Client: Which surface of the target, the ribonuclease P protein component from Flavobacteriia, does this antibody Fv cover?

Consultant: The site spans an early helix, neighbouring strands and loops, and the edge of the last helix. All structures and changes in binding here are predicted, not measured.

Client: These are the sequences, numbered sequentially along each chain.

Target: MRFTLGKETKLKSKKSIELLFTEGSSIRKGPIRCVYNLINMDQPHKIGVSVSKRFFKKAPDRNRIKRLLREAYRLNQHDLITPEGKSIEMMFLFQSPKMPEFETVQQLIKKLIIELNKQHQQLED

Starting design: VH: EVQLQQSGAELVKPGASVKLSCKASGYTFTESSIHWVKQRPGRGLEWIGRIAVYLGIIKYNEKFKSKATLTVDKPSSTAYMQLSSLTSEDSAVYYCAREDIENAFEIDYWGQGTTLTVSS VL: QAVVTQESALTTSPGETVTLTCRSSTGARALRYNLNWVQEKPDHLFTGLIGGASNRFPGVPARFSGSLIGNKAALTITGAQTEDEAIYFCALVSTSQVVFGGGTKLTVL

Predicted complex (target, then binder):
């Protein structure tokens, strides 16, 4: 099974990110928050990752955490269930001063995907 | 250091308009939303609205939709709130507060408040 | 619209542990993700303490902690100090609105 994230899966424009935060929904597991919006379009899901300069002043530390988030999502992306004909835009935010281990990040991303799937069930009502 | 510096106290007459300012420093203004909050003695805190700085997207509390107008000036890193058709009910302390996009749904820094007195 | 309810007043003593609570009429789920705690000290000094129910903002003393207890959000001050005498508000922050509780006046005697 291939676990790839191409450039079409990146959430990248300031406009799209601001719209996500002004119109989207939020869930959290431990130090990781997910802001997401369900899009009425059958397209690849889009993912962004962020690490607050509030907690990590050095760019290499932030980039390490961003890679952990992307890798955890990449390995678990197939567990995400979406309504037919729709896609998700989502941003994963790491909000803690403690440098995480990958295993912890992956567990939290798995829990967030389970919660996302529950939220999509509620929205289908 | 993140700071929100609000304009000074205002004494105005009923029926007038006033424009309050909130100057942000110590962070990237366009990566935030600015919330406005009203405080009256014995009435607690009331949310007026929020402006997301980059695109200027606004949400108002319905109660204030005809009373308040939120704007931003990106070059000066300043948010504004105009209050129109002032009455004694508008006498209050008004705060701006920051929601940083990287810490969505978290309001972390507050301005010092601007006291507005509406008096005949 | 949600109604957010807090104790009106609490009294504690220096060194004691005190817990303030916050309840939403729309249930505990919104508290889990979107609850903020804010401190108001004299002369209208507002300081954000906690977001996401438990995420302490930088610079906030470690004696402040946030949690969920049953269907309520809780702000716990472990080892209260006299400077902690203040009014504490909880707030639900969403994309469409912010709803404040009525505030809890904490007296430290």
């Amino acid at each position: 099974m291939r676990f790839t994230l191409g450039k079409e899966t990146k959430l990248k424009s300031k406009k799209s990110i601001e719209l996500l935060f002004t119109e989207g929904s939020s869930i959290r597991k431990g130090p990781i928050r997910c802001v997401y919006n369900l899009i009425n379009m059958d397209q690849p899901h889009k993912i962004g990752v962020s690490v607050s300069k509030r907690f990590f002043k050095k760019a290499p530390d932030r980039n390490r955490i961003k890679r952990l988030l992307r890798e955890a999502y990449r390995l678990n992306q197939h567990d995400l269930i979406t309504p037919e004909g729709k896609s998700i835009e989502m941003m994963f935010l790491f909000q803690s001063p403690k440098m995480p281990e990958f295993e912890t990040v992956q567990q939290l991303i798995k829990k967030l995907i389970i919660e996302l799937n529950k939220q999509h069930q509620q929205l289908e009502d | 250091e993140v700071q929100l510096q609000q304009s000074g106290a205002e004494l105005v007459k009923p029926g007038a308009s006033v424009k309050l300012s909130c100057k942000a420093s110590g962070y990237t203004f366009t990566e935030s939303s600015i919330h406005w909050v009203k405080q009256r003695p014995g009435r607690g805190l009331e949310w007026i609205g929020r402006i997301a700085v980059y695109l200027g997207i606004i949400k108002y509390n319905e109660k204030f939709k005809s009373k308040a107008t939120l704007t931003v000036d990106k070059p000066s890193s300043t948010a504004y709130m105009q209050l129109s058709s002032l009455t004694s009910e508008d006498s209050a302390v008004y705060y701006c507060a920051r929601e940083d996009i990287e810490n969505a749904f978290e309001i972390d820094y507050w301005g010092q408040g601007t006291t507005l007195t509406v008096s005949s | 619209q949600a109604v957010v309810t807090q104790e009106s007043a609490l009294t504690t003593s220096p060194g004691e542990t005190v817990t303030l609570t916050c309840r939403s009429s729309t249930g505990a789920r919104a508290l889990r993700y979107n609850l903020n705690w804010v401190q108001e000290k004299p002369d209208h000094l507002f300081t954000g303490l906690i977001g996401g129910a438990s995420n302490r903002f930088p610079g906030v003393p470690a004696r402040f902690s946030g949690s969920l207890i049953g269907n309520k959000a809780a702000l716990t001050i472990t080892g209260a100090q006299t400077e902690d005498e203040a009014i504490y508000f909880c707030a639900l922050v969403s994309t469409s609105q912010v709803v404040f509780g009525g505030g809890t006046k904490l007296t430290v005697l």

Each round is compared with the parent, the best design so far. What is the expected effect of VH F105Q?

Consultant: It is expected to diminish binding. The model cannot place the Fv reliably with either side chain at this CDR-H3 position, so no contacts explain the result. The starting design stays the parent.

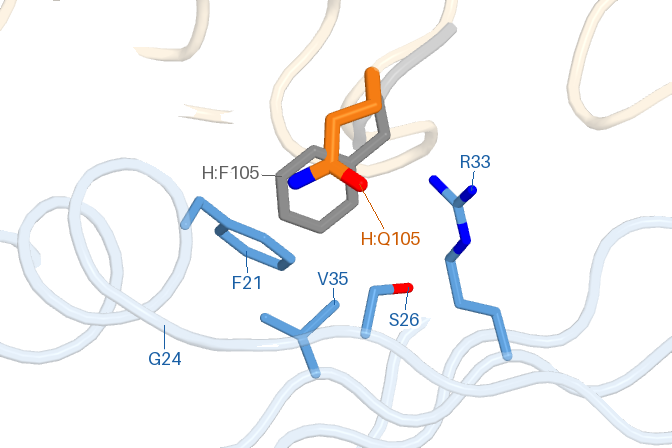
VH F105Q with target Phe21, Ser26 and Arg33, showing the old side chain in gray, the new in orange and the target in blue. Each close-up shows one of several predicted models, with close polar atoms joined by dashes; the description keeps to bonds found in a majority of the models.

Client: Does VH F105Q with VL L31D and R32V tighten or loosen the modelled complex?

Consultant: It tightens it, and all three carry forward. A pose emerges in which VH Gln105 hydrogen-bonds to target Ser26 and Arg33. The CDR-L1 pair makes the difference from the previous round, though neither residue touches the target steadily. Their more negative charge may suit this basic surface.

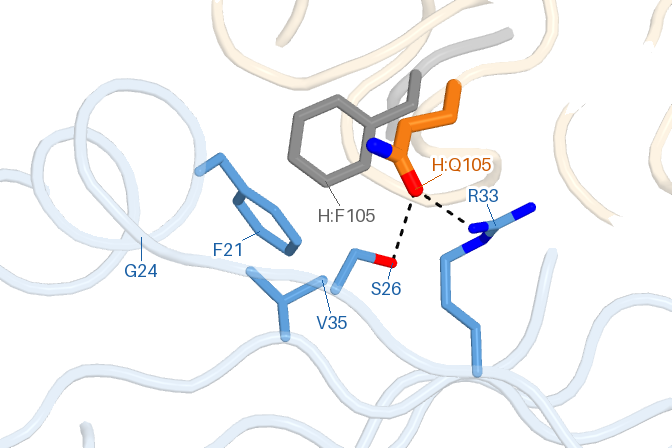
VH F105Q with target Ser26 and Arg33.

Client: Suppose VH L55F and K59R and VL R56Y are introduced. What happens to binding?

Consultant: It probably weakens greatly, so the parent stays. No reliable pose survives. In CDR-H2, VH Leu55 lies against target Lys15, Glu18 and Leu19, whereas the other two original residues only graze the target. A bulkier ring may fit poorly there, but the changes are not separated.

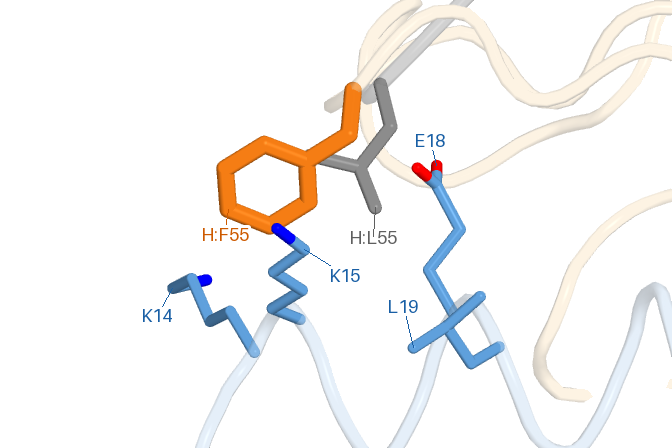
VH L55F with target Lys15, Glu18 and Leu19.

Client: What should I expect from VH Y54K with VL N55S?

Consultant: Much weaker predicted binding and no dependable pose, so both are dropped. VH Tyr54 rests on target Lys14 and Lys15, which could repel another lysine. In CDR-L2, VL Asn55 contacts target Phe55 and hydrogen-bonds to the Gln95 backbone, perhaps beyond serine's reach.

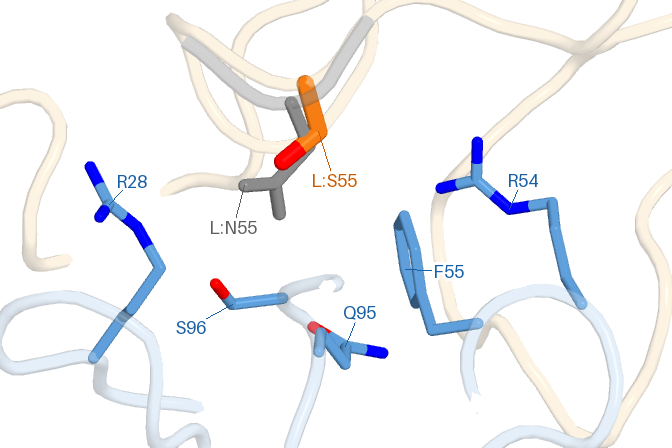
VL N55S with target Phe55 and Gln95.

Client: In the model, do VH V53T and VL N34D tighten or loosen the complex?

Consultant: They tighten it greatly, giving a new parent. VL Asn34's hydrogen bond to target Arg33 becomes a salt bridge with aspartate, and VL Asp31 gains a backbone hydrogen bond to target Arg28. VH position 53 only brushes target Glu18 either way. The charge pairing is the likelier cause, though it is not isolated.

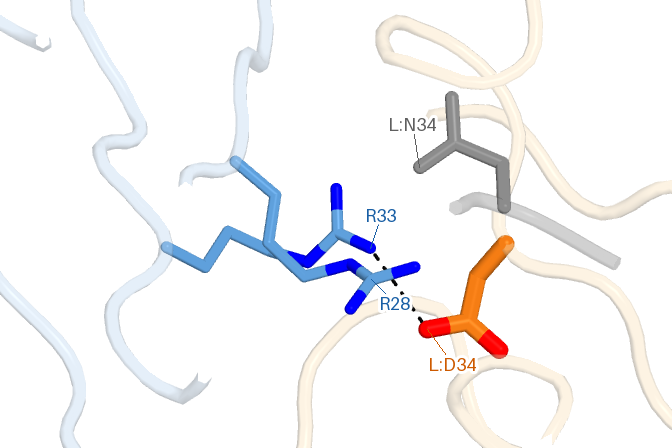
VL N34D with target Arg28 and Arg33.

Client: Suppose we make VH Y54L alone.

Consultant: Binding likely improves, and leucine is kept. Like tyrosine, it lies against target Lys14 and Lys15 while its backbone bonds to Glu18, so local contacts do not explain the gain. Elsewhere, salt bridges form from VH Glu31 to target Lys14 and VL Asp31 to target Lys29, while VH Asp108 loses one to target Arg54.

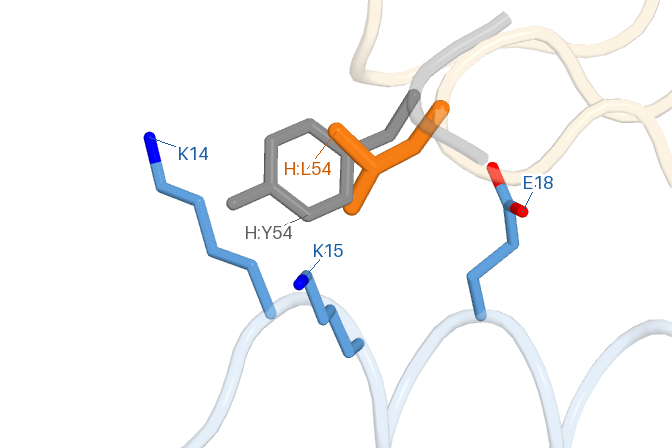
VH Y54L with target Lys14, Lys15 and Glu18.

Client: What is the expected effect of VH L54Y with VL D31L and D34N?

Consultant: Binding is expected to diminish sharply, and the parent stands. VH Tyr54 keeps target Lys14 but loses Lys15. VL Leu31 gives up aspartate's bonds to target Arg28 and Lys29. VL Asn34 offers one hydrogen bond to target Arg33 in place of salt bridges to Arg28 and Arg33. Removing two acids from this basic patch plausibly accounts for much of the loss.

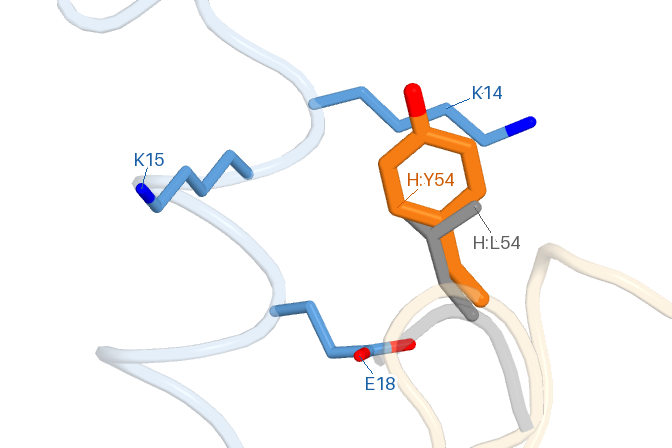
VH L54Y with target Lys14, Lys15 and Glu18.

Client: Do VH R50K and N103V with VL D31G tighten or loosen the modelled complex?

Consultant: Neither; it is about the same, so the parent stays. VH position 50 remains marginal. VH Val103 trades a hydrogen bond to target Ser52 for packing against Arg54 and Phe55. VL Gly31 keeps the backbone bond to target Arg28, shedding both the Lys29 salt bridge and a like-charge approach to Glu115. These trades may cancel.

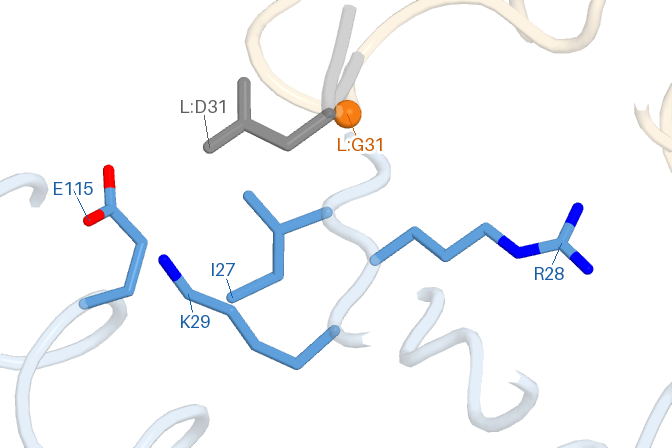
VL D31G with target Arg28, Lys29 and Glu115.

Client: Suppose VH R50L and G56A and VL R29K go in.

Consultant: Binding probably weakens, and none is kept. VL Arg29 forms a salt bridge with target Glu115, but the shorter lysine makes no lasting contact, a plausible cause. VH Leu50 loses arginine's faint touch on target Phe21 and Thr22, while VH Ala56, like glycine, only skims target Glu18.

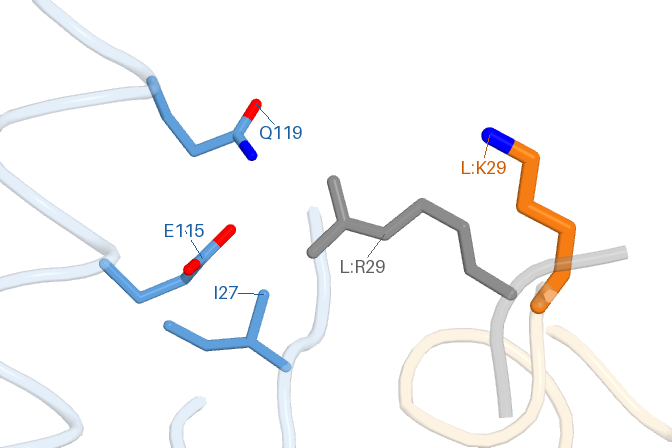
VL R29K with target Ile27, Glu115 and Gln119.

Client: What do you expect from VH E31D and S33I?

Consultant: Essentially no effect on predicted binding, so the parent is unchanged. Either acid at position 31 in CDR-H1 pairs with target Lys14, and VH Ile33 adds only a glancing contact with target Thr22. VL Asp31 loses its bridge to target Lys29, again with no net cost.

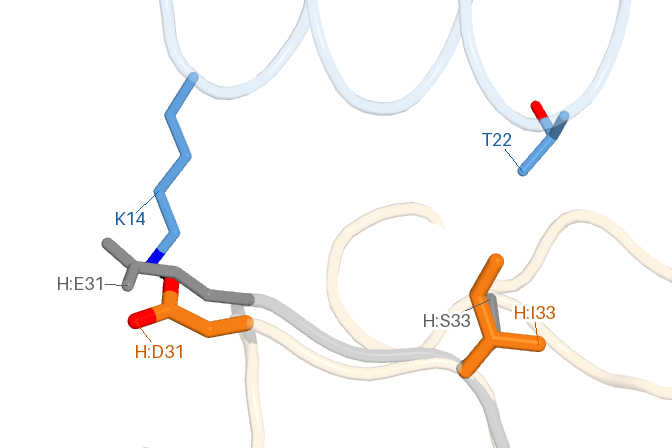
VH E31D and S33I with target Lys14 and Thr22.

Client: Do VH L55F and I57V with VL D31Y tighten or loosen the modelled complex?

Consultant: They loosen it greatly and are discarded. VH Phe55 adds contact with target Lys14, and VH Val57 with target Glu18. VL Tyr31 swaps the target Lys29 salt bridge for packing on Ile27 and a hydrogen bond to Glu115. Meanwhile, VH salt bridges to target Lys14 and Glu23 disappear. The larger rings may displace their neighbours, but the contacts single out no cause.

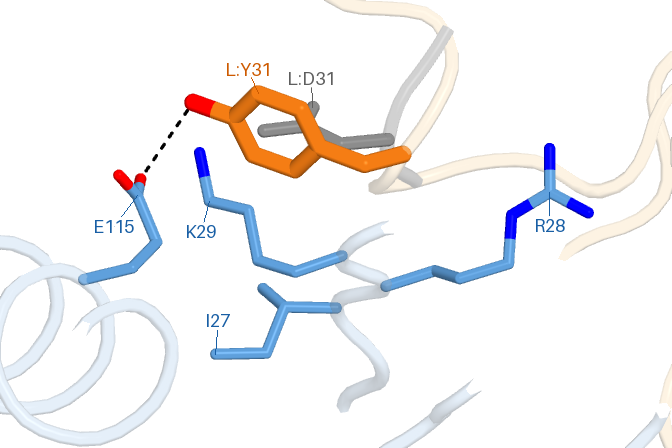
VL D31Y with target Ile27, Arg28, Lys29 and Glu115.

Client: Suppose we introduce VH L54Y, I101Y and A104I.

Consultant: Binding likely improves, making this the parent. In CDR-H3, Ile101 contacts target Ile17 and Phe21; tyrosine keeps Phe21 and hydrogen-bonds to Glu18. VH Ala104 touches target Phe21 and bonds through its backbone to Gln95; isoleucine loses that bond but reaches Phe21, Arg33, Val35 and Leu93, apparently filling a largely hydrophobic patch. VH Tyr54 keeps leucine's contacts.

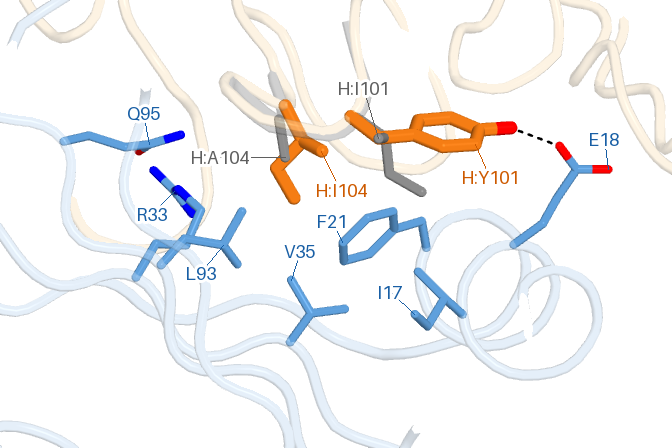
VH A104I and I101Y with target Glu18, Phe21, Arg33, Val35 and Leu93.

Client: What is the expected effect of VH Y54L on this parent?

Consultant: It is expected to have almost none, so tyrosine stays. Both residues lie against target Lys14 and Lys15 and bond to Glu18 through the backbone. Leucine's earlier advantage seems to depend on context, and the previous round's gain probably comes from the CDR-H3 pair.

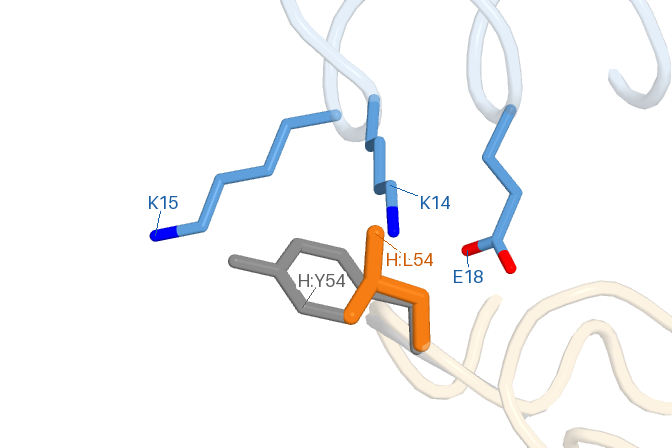
VH Y54L with target Lys14, Lys15 and Glu18.

Client: In the model, do VH S32I and G56D with VL Y33H tighten or loosen the complex?

Consultant: They loosen it greatly, and the parent holds. VL His33 gains packing and a backbone bond with target Arg28, where tyrosine only grazes Arg33. However, VL Asp31 loses its bond to target Arg28, VL Arg29 its bridge to target Glu115, and VH Ile104 its contact with target Leu93. VH Ile32 loses serine's slight contact with target Glu18, and VH Asp56 puts a like charge near that glutamate. Any of the three could contribute.

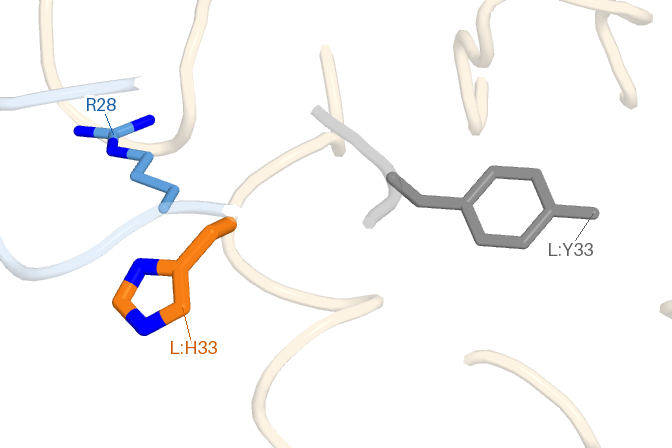
VL Y33H with target Arg28, the old binder laid onto the new pose.

Client: Which design is best overall?

Consultant: The current parent, with VH V53T, I101Y, A104I and F105Q and VL L31D, R32V and N34D. It has a confidently modelled interface and far better predicted binding than the start.

Final design: VH: EVQLQQSGAELVKPGASVKLSCKASGYTFTESSIHWVKQRPGRGLEWIGRIATYLGIIKYNEKFKSKATLTVDKPSSTAYMQLSSLTSEDSAVYYCAREDYENIQEIDYWGQGTTLTVSS VL: QAVVTQESALTTSPGETVTLTCRSSTGARADVYDLNWVQEKPDHLFTGLIGGASNRFPGVPARFSGSLIGNKAALTITGAQTEDEAIYFCALVSTSQVVFGGGTKLTVL

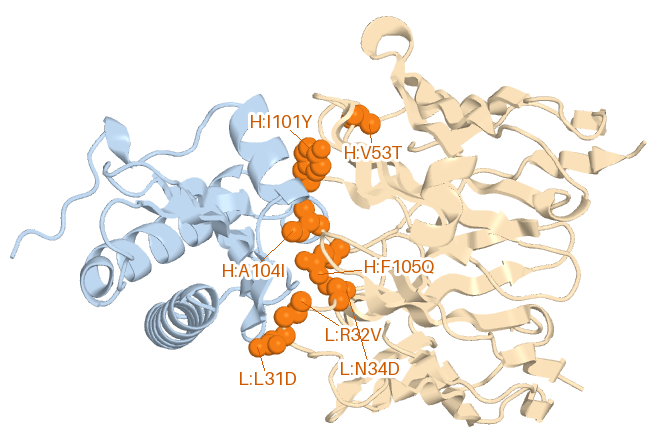
The final complex, with the target pale blue, the binder pale orange and side chains that differ from the start as orange spheres.

Client: What does this target want from a binder?

Consultant: The predictions favor an acid at VL 34 facing target Arg28 and Arg33, arginine at VL 29 for target Glu115, and a small or acidic residue at VL 31. In CDR-H3, they favor Tyr101 against target Glu18 and Phe21, Ile104 on the patch around target Val35 and Leu93, and Gln105 bonding to target Ser26 and Arg33. VH Glu106 and Asp108 pair with target Arg54, and VL Asn55 contacts target Phe55 and Gln95. Along the early helix, they favor leucine or tyrosine at VH 54, with VH Leu55 and Ile57 alongside.

They disfavor removing the CDR-L1 acids together, shortening VL Arg29 or Asn55, and introducing lysine at VH 54, phenylalanine at VH 55, aspartate at VH 56 or bulk at VL 31. Those warnings come from combined changes, so each is an inference.